# Single substitutions in a minibinder against a Kickxellaceae trafficking protein

The starting design is a largely helical minibinder of 87 residues, modelled against trafficking protein particle complex subunit 2-like protein from Kickxellaceae.

Target sequence: MKLRCIAILNRQDIPVYMRSFDDAPSEESTVKYQYLAHTSVDVIEERMANAKSSSDLYLGLLQTVGELAIYGYVLNTGARILLVISVPESVVRSAAIREIFQQIHAGYIALICNPFNEGGKLVSSKFDLIINELGRVHAA

Starting design: PMSAKEQMFLIAFIKENFEGNSEEMKEALRKVLDSPESSPEELVEEFGLDPELYRKTAAEYEELIENGEDFGDWDEEWLEAWKEKLR

The two are predicted to dock like this:
């Protein structure tokens, strides 16, 4: 699988983070990921309304659009994490996707709890390093 | 009294769950730092938040740490920095 985009939305479904891993980023690809994140909100809300269990944060596959698959994860605190991946020829294992979400989750919590981080200083933060590593490991 | 780790867990929980304005959230964070003798449940209820949700969330933070994730220095250095930031 190839990781294409990571997005984080707050409880009010406002994007607070978006990172594209496309080799040649363009205005068109940026708008595409913003659109996919926006349309995923309705799917997340439907899944949460129908789910009676609150113990599993992983929502699984939310939608597919062309060659892209979007996976969802909702923190107990209400933030949403979205992964956009290229659909491979082989089946993507849920354990691999869960592990990516867990790493992002831990990095996000560390980001919000770190008193030395300012909103405009995310480039050098531990969070950016985690996200960059995920993009490198999942480039194939 | 709350440990440094418990205070940091409560800070994280408030930053994710608090529904008041920015000044109200800062006041809640100050109370966590100024009240180490209080239990996390007392402070969570005082802030109008759900203590059972806190326990569940704290257990997940602990599991993330157990899985080898580094949350930074959840200790006195970060707490002192928070105290200065919130003064």
């Amino acid at each position: 699988m190839k990781l294409r985009c990571i997005a984080i939305l707050n409880r009010q479904d406002i994007p607070v983070y978006m990172r594209s891993f496309d080799d040649a980023p363009s205005e068109e690809s940026t708008v595409k990921y913003q659109y996919l994140a926006h349309t995923s909100v309705d799917v997340i809300e439907e899944r949460m309304a129908n789910a009676k269990s609150s113990s599993d944060l992983y929502l699984g596959l939310l939608q597919t659009v062309g060659e892209l698959a979007i996976y969802g994860y909702v923190l107990n605190t209400g933030a949403r994490i979205l992964l956009v991946i290229s659909v491979p020829e082989s089946v993507v294992r849920s354990a691999a996707i869960r592990e990516i979400f867990q790493q992002i989750h831990a990095g996000y919590i560390a980001l919000i709890c770190n008193p030395f981080n300012e909103g405009g200083k995310l480039v050098s933060s531990k969070f950016d390093l985690i996200i960059n590593e995920l993009g490198r490991v999942h480039a194939a | 009294p709350m440990s440094a780790k418990e205070q940091m867990f409560l800070i994280a929980f408030i930053k994710e769950n608090f529904e008041g304005n920015s000044e109200e959230m800062k006041e809640a964070l100050r109370k966590v730092l100024d009240s180490p003798e209080s239990s996390p449940e007392e402070l969570v209820e005082e802030f109008g938040l759900d203590p059972e949700l806190y326990r569940k969330t704290a257990a997940e933070y602990e599991e993330l740490i157990e899985n080898g994730e580094d949350f930074g220095d959840w200790d006195e250095e970060w707490l002192e920095a928070w105290k200065e930031k919130l003064r």

The binder gathers around a target helix and its neighbouring loops. Binder helix 1 meets target R11, T77, I112 and C113, while helix 4 reaches target L57, N76, H105, A106 and I109. The following binder loop lies along the target helix, and its D70 forms a salt bridge with target K126. Binder helix 5 covers the target stretch from C113 to F116.

All structures and outcomes here are computed predictions, with nothing measured in the laboratory. Each variant is made from and compared with the current lead, initially the starting design.

## E69Y

The loop substitution E69Y outperforms the starting design in silico. Glutamate rests against target Q103 and A106, and tyrosine keeps both contacts while extending to Q102. The gain may reflect broader coverage of the helix or removal of a negative charge near target E99. This variant becomes the current lead.

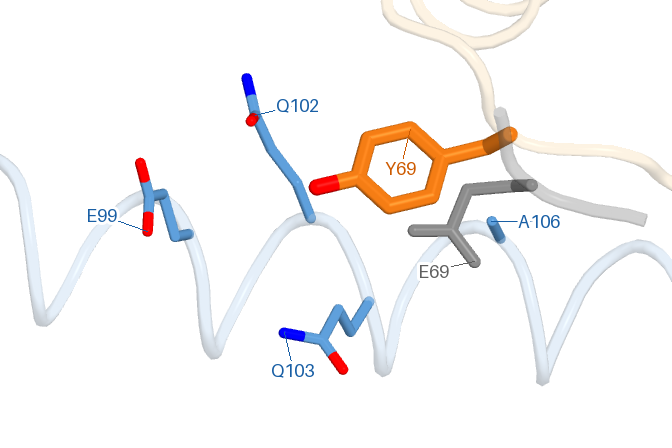
E69Y beside target E99, Q102, Q103 and A106, with the old side chain in gray, the new one in orange and target residues in blue. These views use one predicted model apiece and draw its polar contacts as dashes; the text goes by what most predictions agree on, which may be fewer bonds.

## T57K

With T57K in helix 4, predicted affinity decreases sharply. Threonine sits against target T77, whereas lysine only grazes target L57 and N76. Binder E16 also loses contact with target Y108 and I112, and binder L53 with target N76. The long, charged side chain probably fits poorly enough to disturb the surrounding interface.

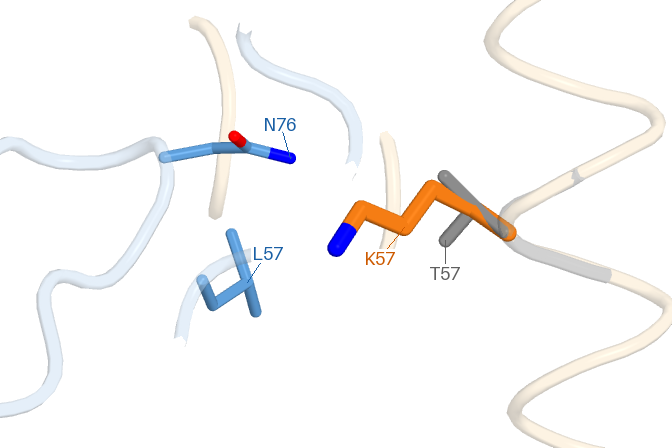
T57K near target L57 and N76, with the old binder superimposed on the new pose.

## W78R

W78R, in helix 5, underperforms the current lead in silico. Tryptophan spans target C113, N114, P115 and F116, but arginine merely brushes N114. Binder A81 loses target P115 and F116, and binder W82 loses its hydrogen bond to the target C113 backbone. New contacts from binder K15 and K85 apparently cannot replace the broad aromatic surface.

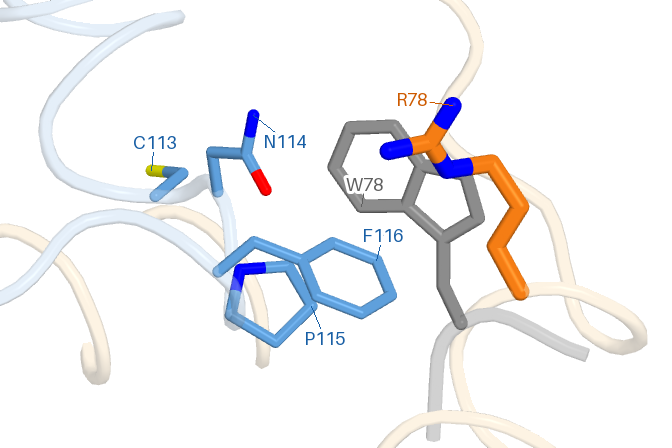
W78R with target C113, N114, P115 and F116.

## Y69L

Predicted affinity is essentially unchanged by Y69L. Like tyrosine, leucine lies against target Q102, Q103 and A106, suggesting that this loop position needs neither the ring nor its hydroxyl. The current lead keeps tyrosine.

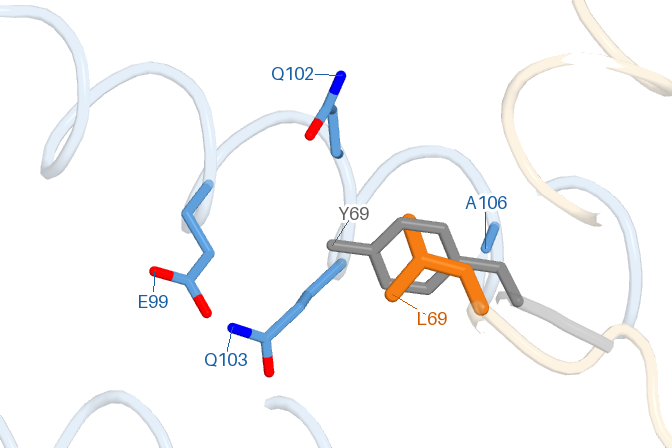
Y69L beside target E99, Q102, Q103 and A106.

## Y69R

The Y69R variant performs on a par with the current lead in silico. Arginine trades tyrosine's packing for a salt bridge to target E99 and a hydrogen bond to target Q102, while binder E60 and K85 lose hydrogen bonds. Since tyrosine, leucine and arginine fare alike, their shared advantage may simply be the absence of glutamate's negative charge. Tyrosine is retained.

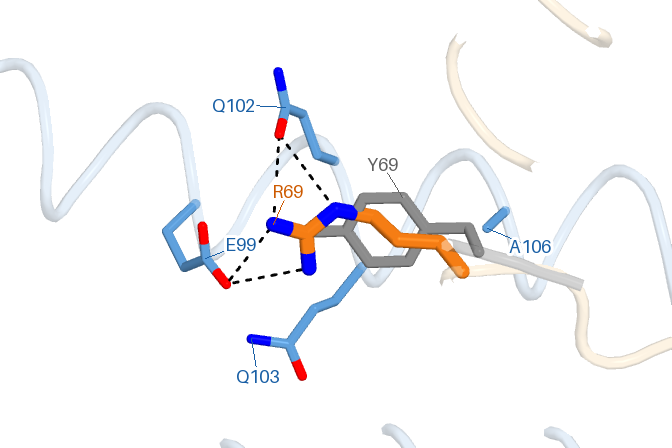
Y69R with target E99, Q102, Q103 and A106.

## A81F

Predicted affinity decreases with A81F in helix 5. Alanine nestles against target P115 and F116, whereas phenylalanine keeps only P115. Nearby, binder K85 exchanges a hydrogen bond to the target N117 backbone for a salt bridge with target E118. The ring may be too bulky for a close approach to this target loop.

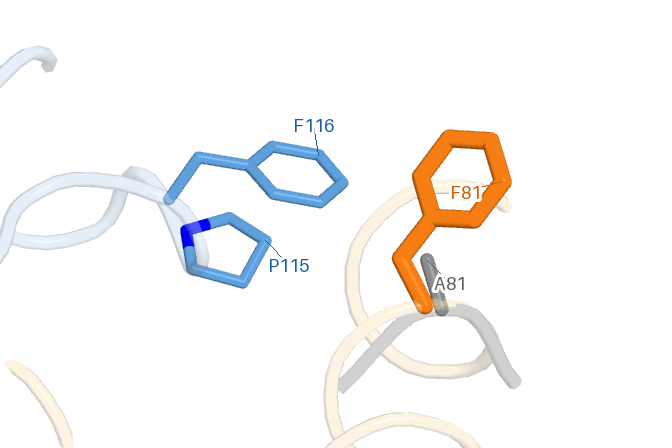
A81F next to target P115 and F116.

## F13S

In helix 1, F13S underperforms in silico. Both side chains make only marginal contact with target T77, but with serine, binder N17 no longer rests on T77 and binder E60 loses its hydrogen bond to target N76. Phenylalanine may therefore act indirectly, holding other interface residues in place.

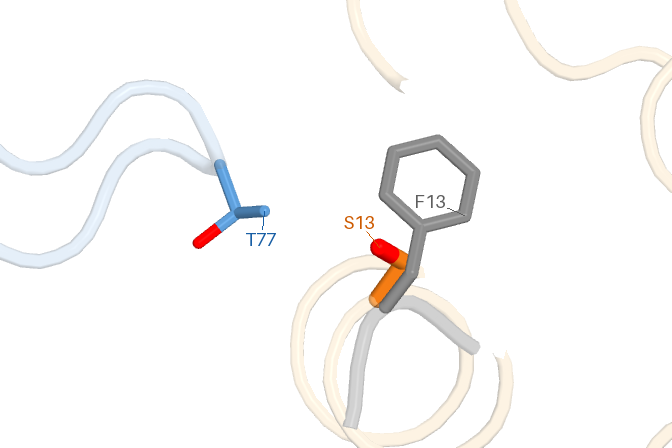
F13S and target T77.

## F71L

F71L, in the binder loop, brings a large increase in predicted affinity. Leucine contacts target A106 and I109 just as phenylalanine does, and binder E60 loses a hydrogen bond to target H105, so the contacts do not explain the gain. The smaller aliphatic side chain may fit this hydrophobic patch more comfortably. The current lead is now E69Y+F71L.

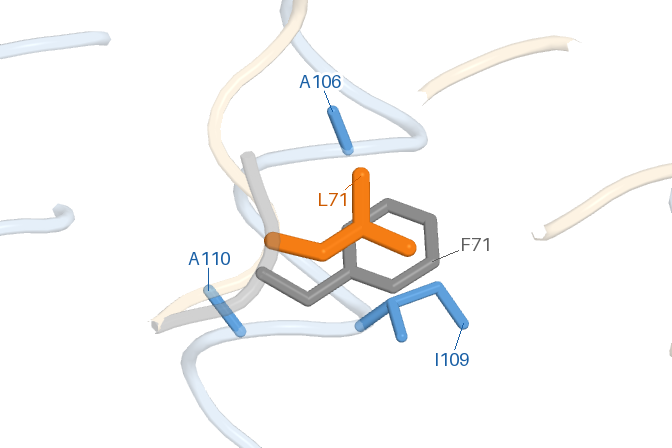
F71L alongside target A106, I109 and A110.

## E60Y

The helix 4 substitution E60Y underperforms the current lead in silico. Tyrosine preserves glutamate's contacts with target L57 and H105 and adds a hydrogen bond to target Y73, while binder T57 gains one to target N76. In helix 1, however, F13 loses contact with target T77, E16 its hydrogen bond to T77, and N17 its backbone hydrogen bond to target R11. These losses plausibly outweigh the local gains.

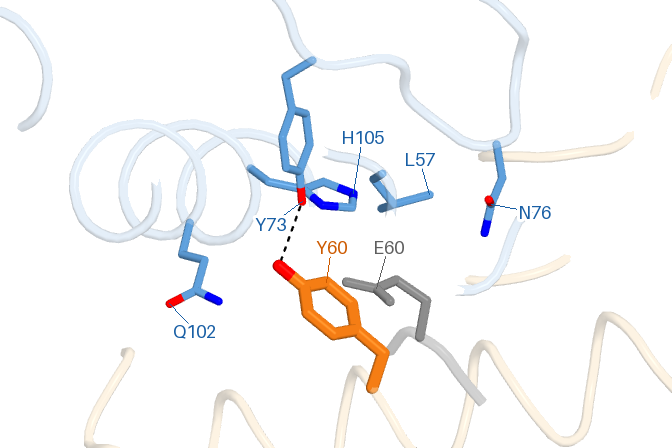
E60Y among target L57, Y73, N76, Q102 and H105.

## A81T

A81T decreases predicted affinity. Threonine touches target P115 and F116 as alanine does, leaving no obvious cause in the contacts. As with phenylalanine, extra bulk may be unwelcome, and a β-branched residue is also less suited to a helix.

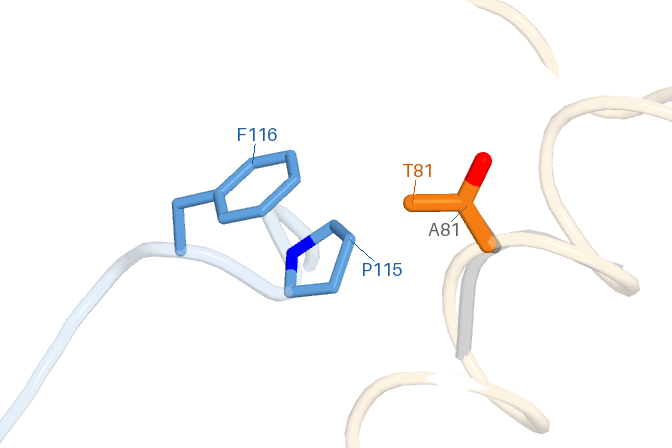
A81T with target P115 and F116.

## G72F

The loop variant G72F underperforms in silico. Glycine scarcely reaches target A110, while phenylalanine settles against target I109 and C113. Binder E16 gains a hydrogen bond to target Y108 and binder D73 a salt bridge to target K126, but binder L71 loses I109. The ring may displace a more useful contact, or the loop may need glycine's backbone freedom.

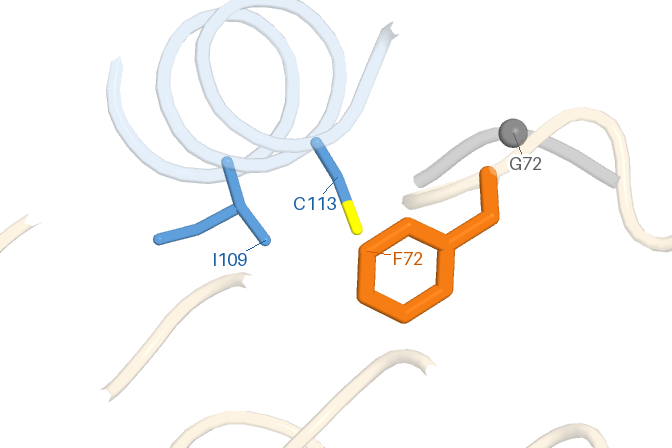
G72F beside target I109 and C113.

## A81P

Predicted affinity decreases steeply with A81P. Alanine's contacts with target P115 and F116 become tenuous, and binder W78 loses P115, although binder A12 and K15 gain contacts elsewhere. Proline lacks the amide hydrogen used in helical hydrogen bonding and probably distorts helix 5.

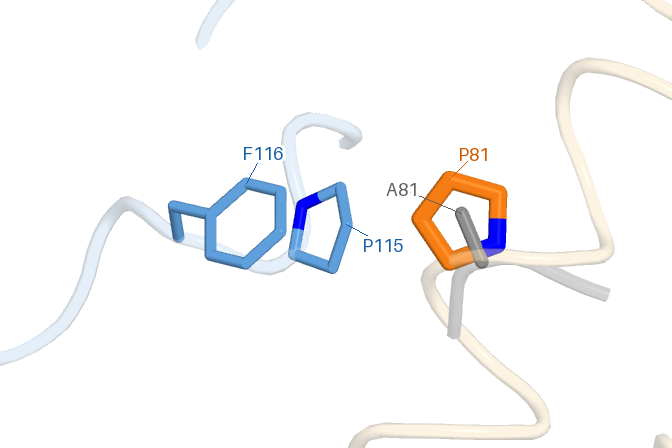
A81P near target P115 and F116.

## A12T

A12T, in helix 1, leaves predicted affinity about level. Alanine skims target I109, I112 and C113, and threonine makes fuller contact with C113. Binder T57 gains contact with target T77 as binder L64 loses target Q102, so the changes may cancel. The substitution is not carried forward.

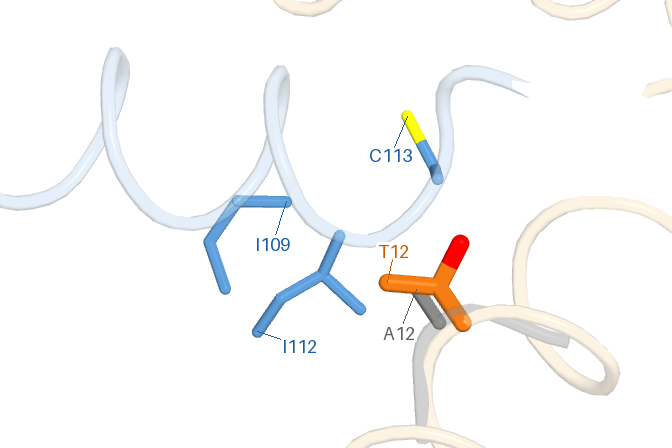
A12T with target I109, I112 and C113.

## E16R

With E16R in helix 1, the design underperforms in silico. Arginine keeps glutamate's hydrogen bond to target T77 and its packing against T77 and I112, but loses target I109. That loss may contribute, as may placing a larger, positive side chain in the region of target R11.

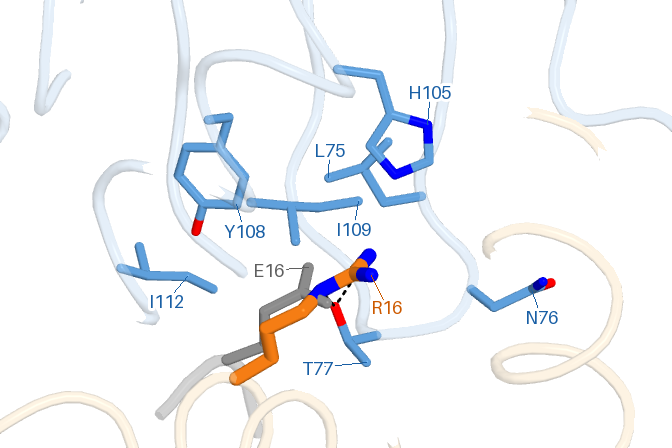
E16R among target L75, N76, T77, H105, Y108, I109 and I112.

## L53Y

Predicted affinity decreases when helix 4 carries L53Y. Leucine leans on target N76, and tyrosine keeps that contact while adding a hydrogen bond to the N76 backbone and contact with target T77. Binder E60 also regains its hydrogen bond to target H105. These additions do not account for the poorer outcome.

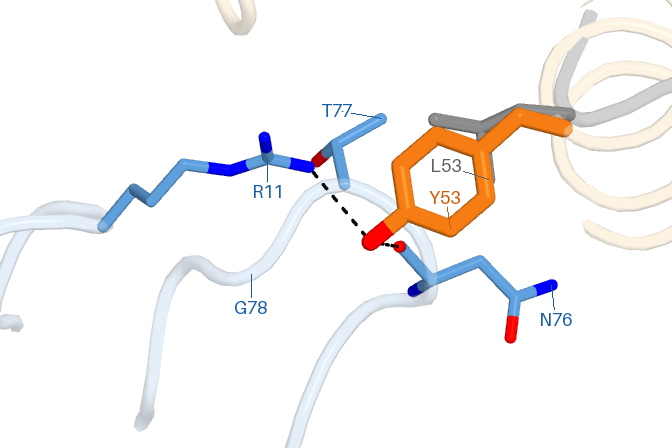
L53Y beside target R11, N76, T77 and G78.

## E16W

E16W underperforms the current lead in silico. Tryptophan retains target T77 and I112 and spreads onto L75, A79 and Y108, while binder K15 and E60 gain hydrogen bonds. It gives up glutamate's hydrogen bond to target T77 and its contact with target I109. Arginine keeps that bond and still fares poorly, so the likelier common causes are added bulk, loss of the acid or loss of the I109 contact.

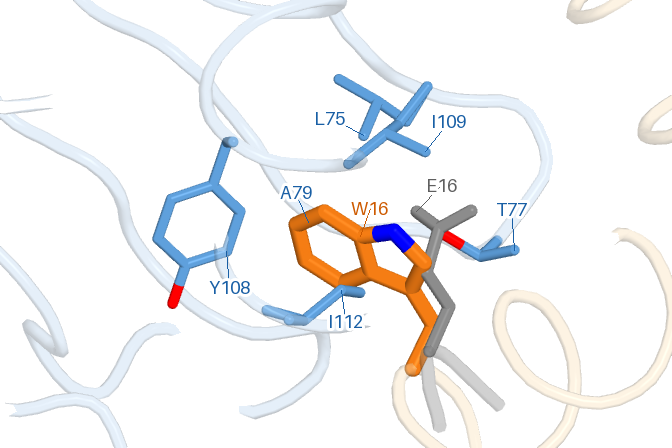
E16W among target L75, T77, A79, Y108, I109 and I112.

## K15R

Predicted affinity increases with K15R in helix 1. Lysine lies against target I112 in the current lead, and arginine keeps this contact while donating a hydrogen bond to the I112 backbone. Lysine makes that bond in some other models, including the starting design, so the guanidinium group may simply form it more readily. The substitution is kept.

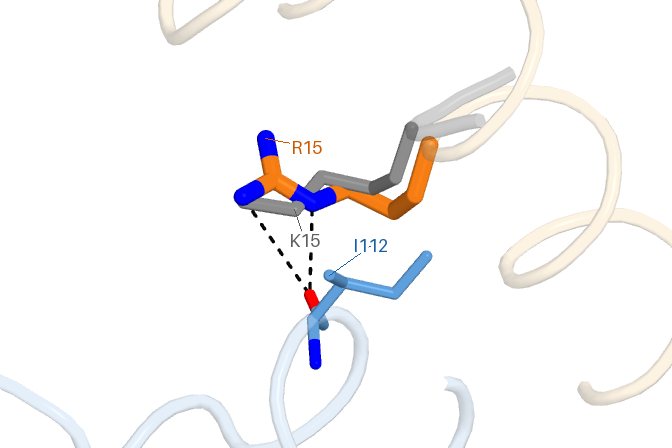
K15R next to target I112.

## K15R+E69Y+F71L

The best design overall is K15R+E69Y+F71L, which far outperforms the starting design in silico and has a confidently predicted interface.

Final design: PMSAKEQMFLIAFIRENFEGNSEEMKEALRKVLDSPESSPEELVEEFGLDPELYRKTAAEYEELIENGYDLGDWDEEWLEAWKEKLR

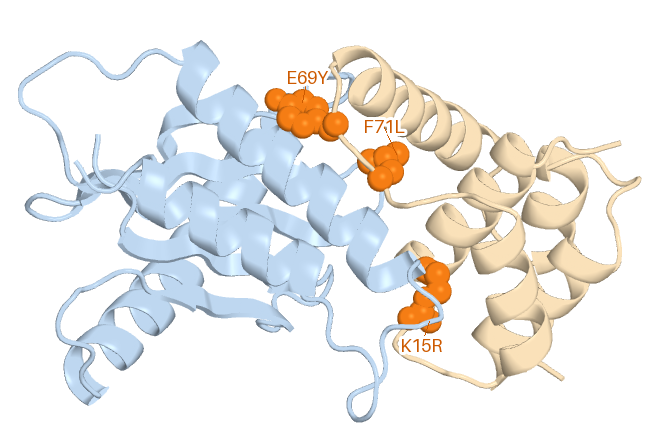
The final complex, with the target in pale blue, the binder in pale orange and the side chains of K15R+E69Y+F71L as orange spheres.

The predictions favor hydrophobic cover for target A106 and I109, supplied by binder Y61, L64 and L71, with leucine strongly preferred to phenylalanine at 71. Over target C113 to F116, they favor a broad aromatic at binder position 78 and a small alanine at 81, alongside W82 and its hydrogen bond to the target backbone.

Polar contacts complete the modelled interface. Binder R15 bonds to the target I112 backbone, binder E16 and N17 engage target T77 and R11, binder E60 bonds to target N76 and H105, and binder D70 pairs with target K126. Binder position 69 accepts tyrosine, leucine or arginine, with glutamate less favored.

On the binder, the predictions argue most strongly against lysine at 57 and proline at 81. They also favor keeping F13 and G72, despite their modest direct contact, and avoiding the larger side chains tried at 16, 53, 60 and 81, even where these add contacts.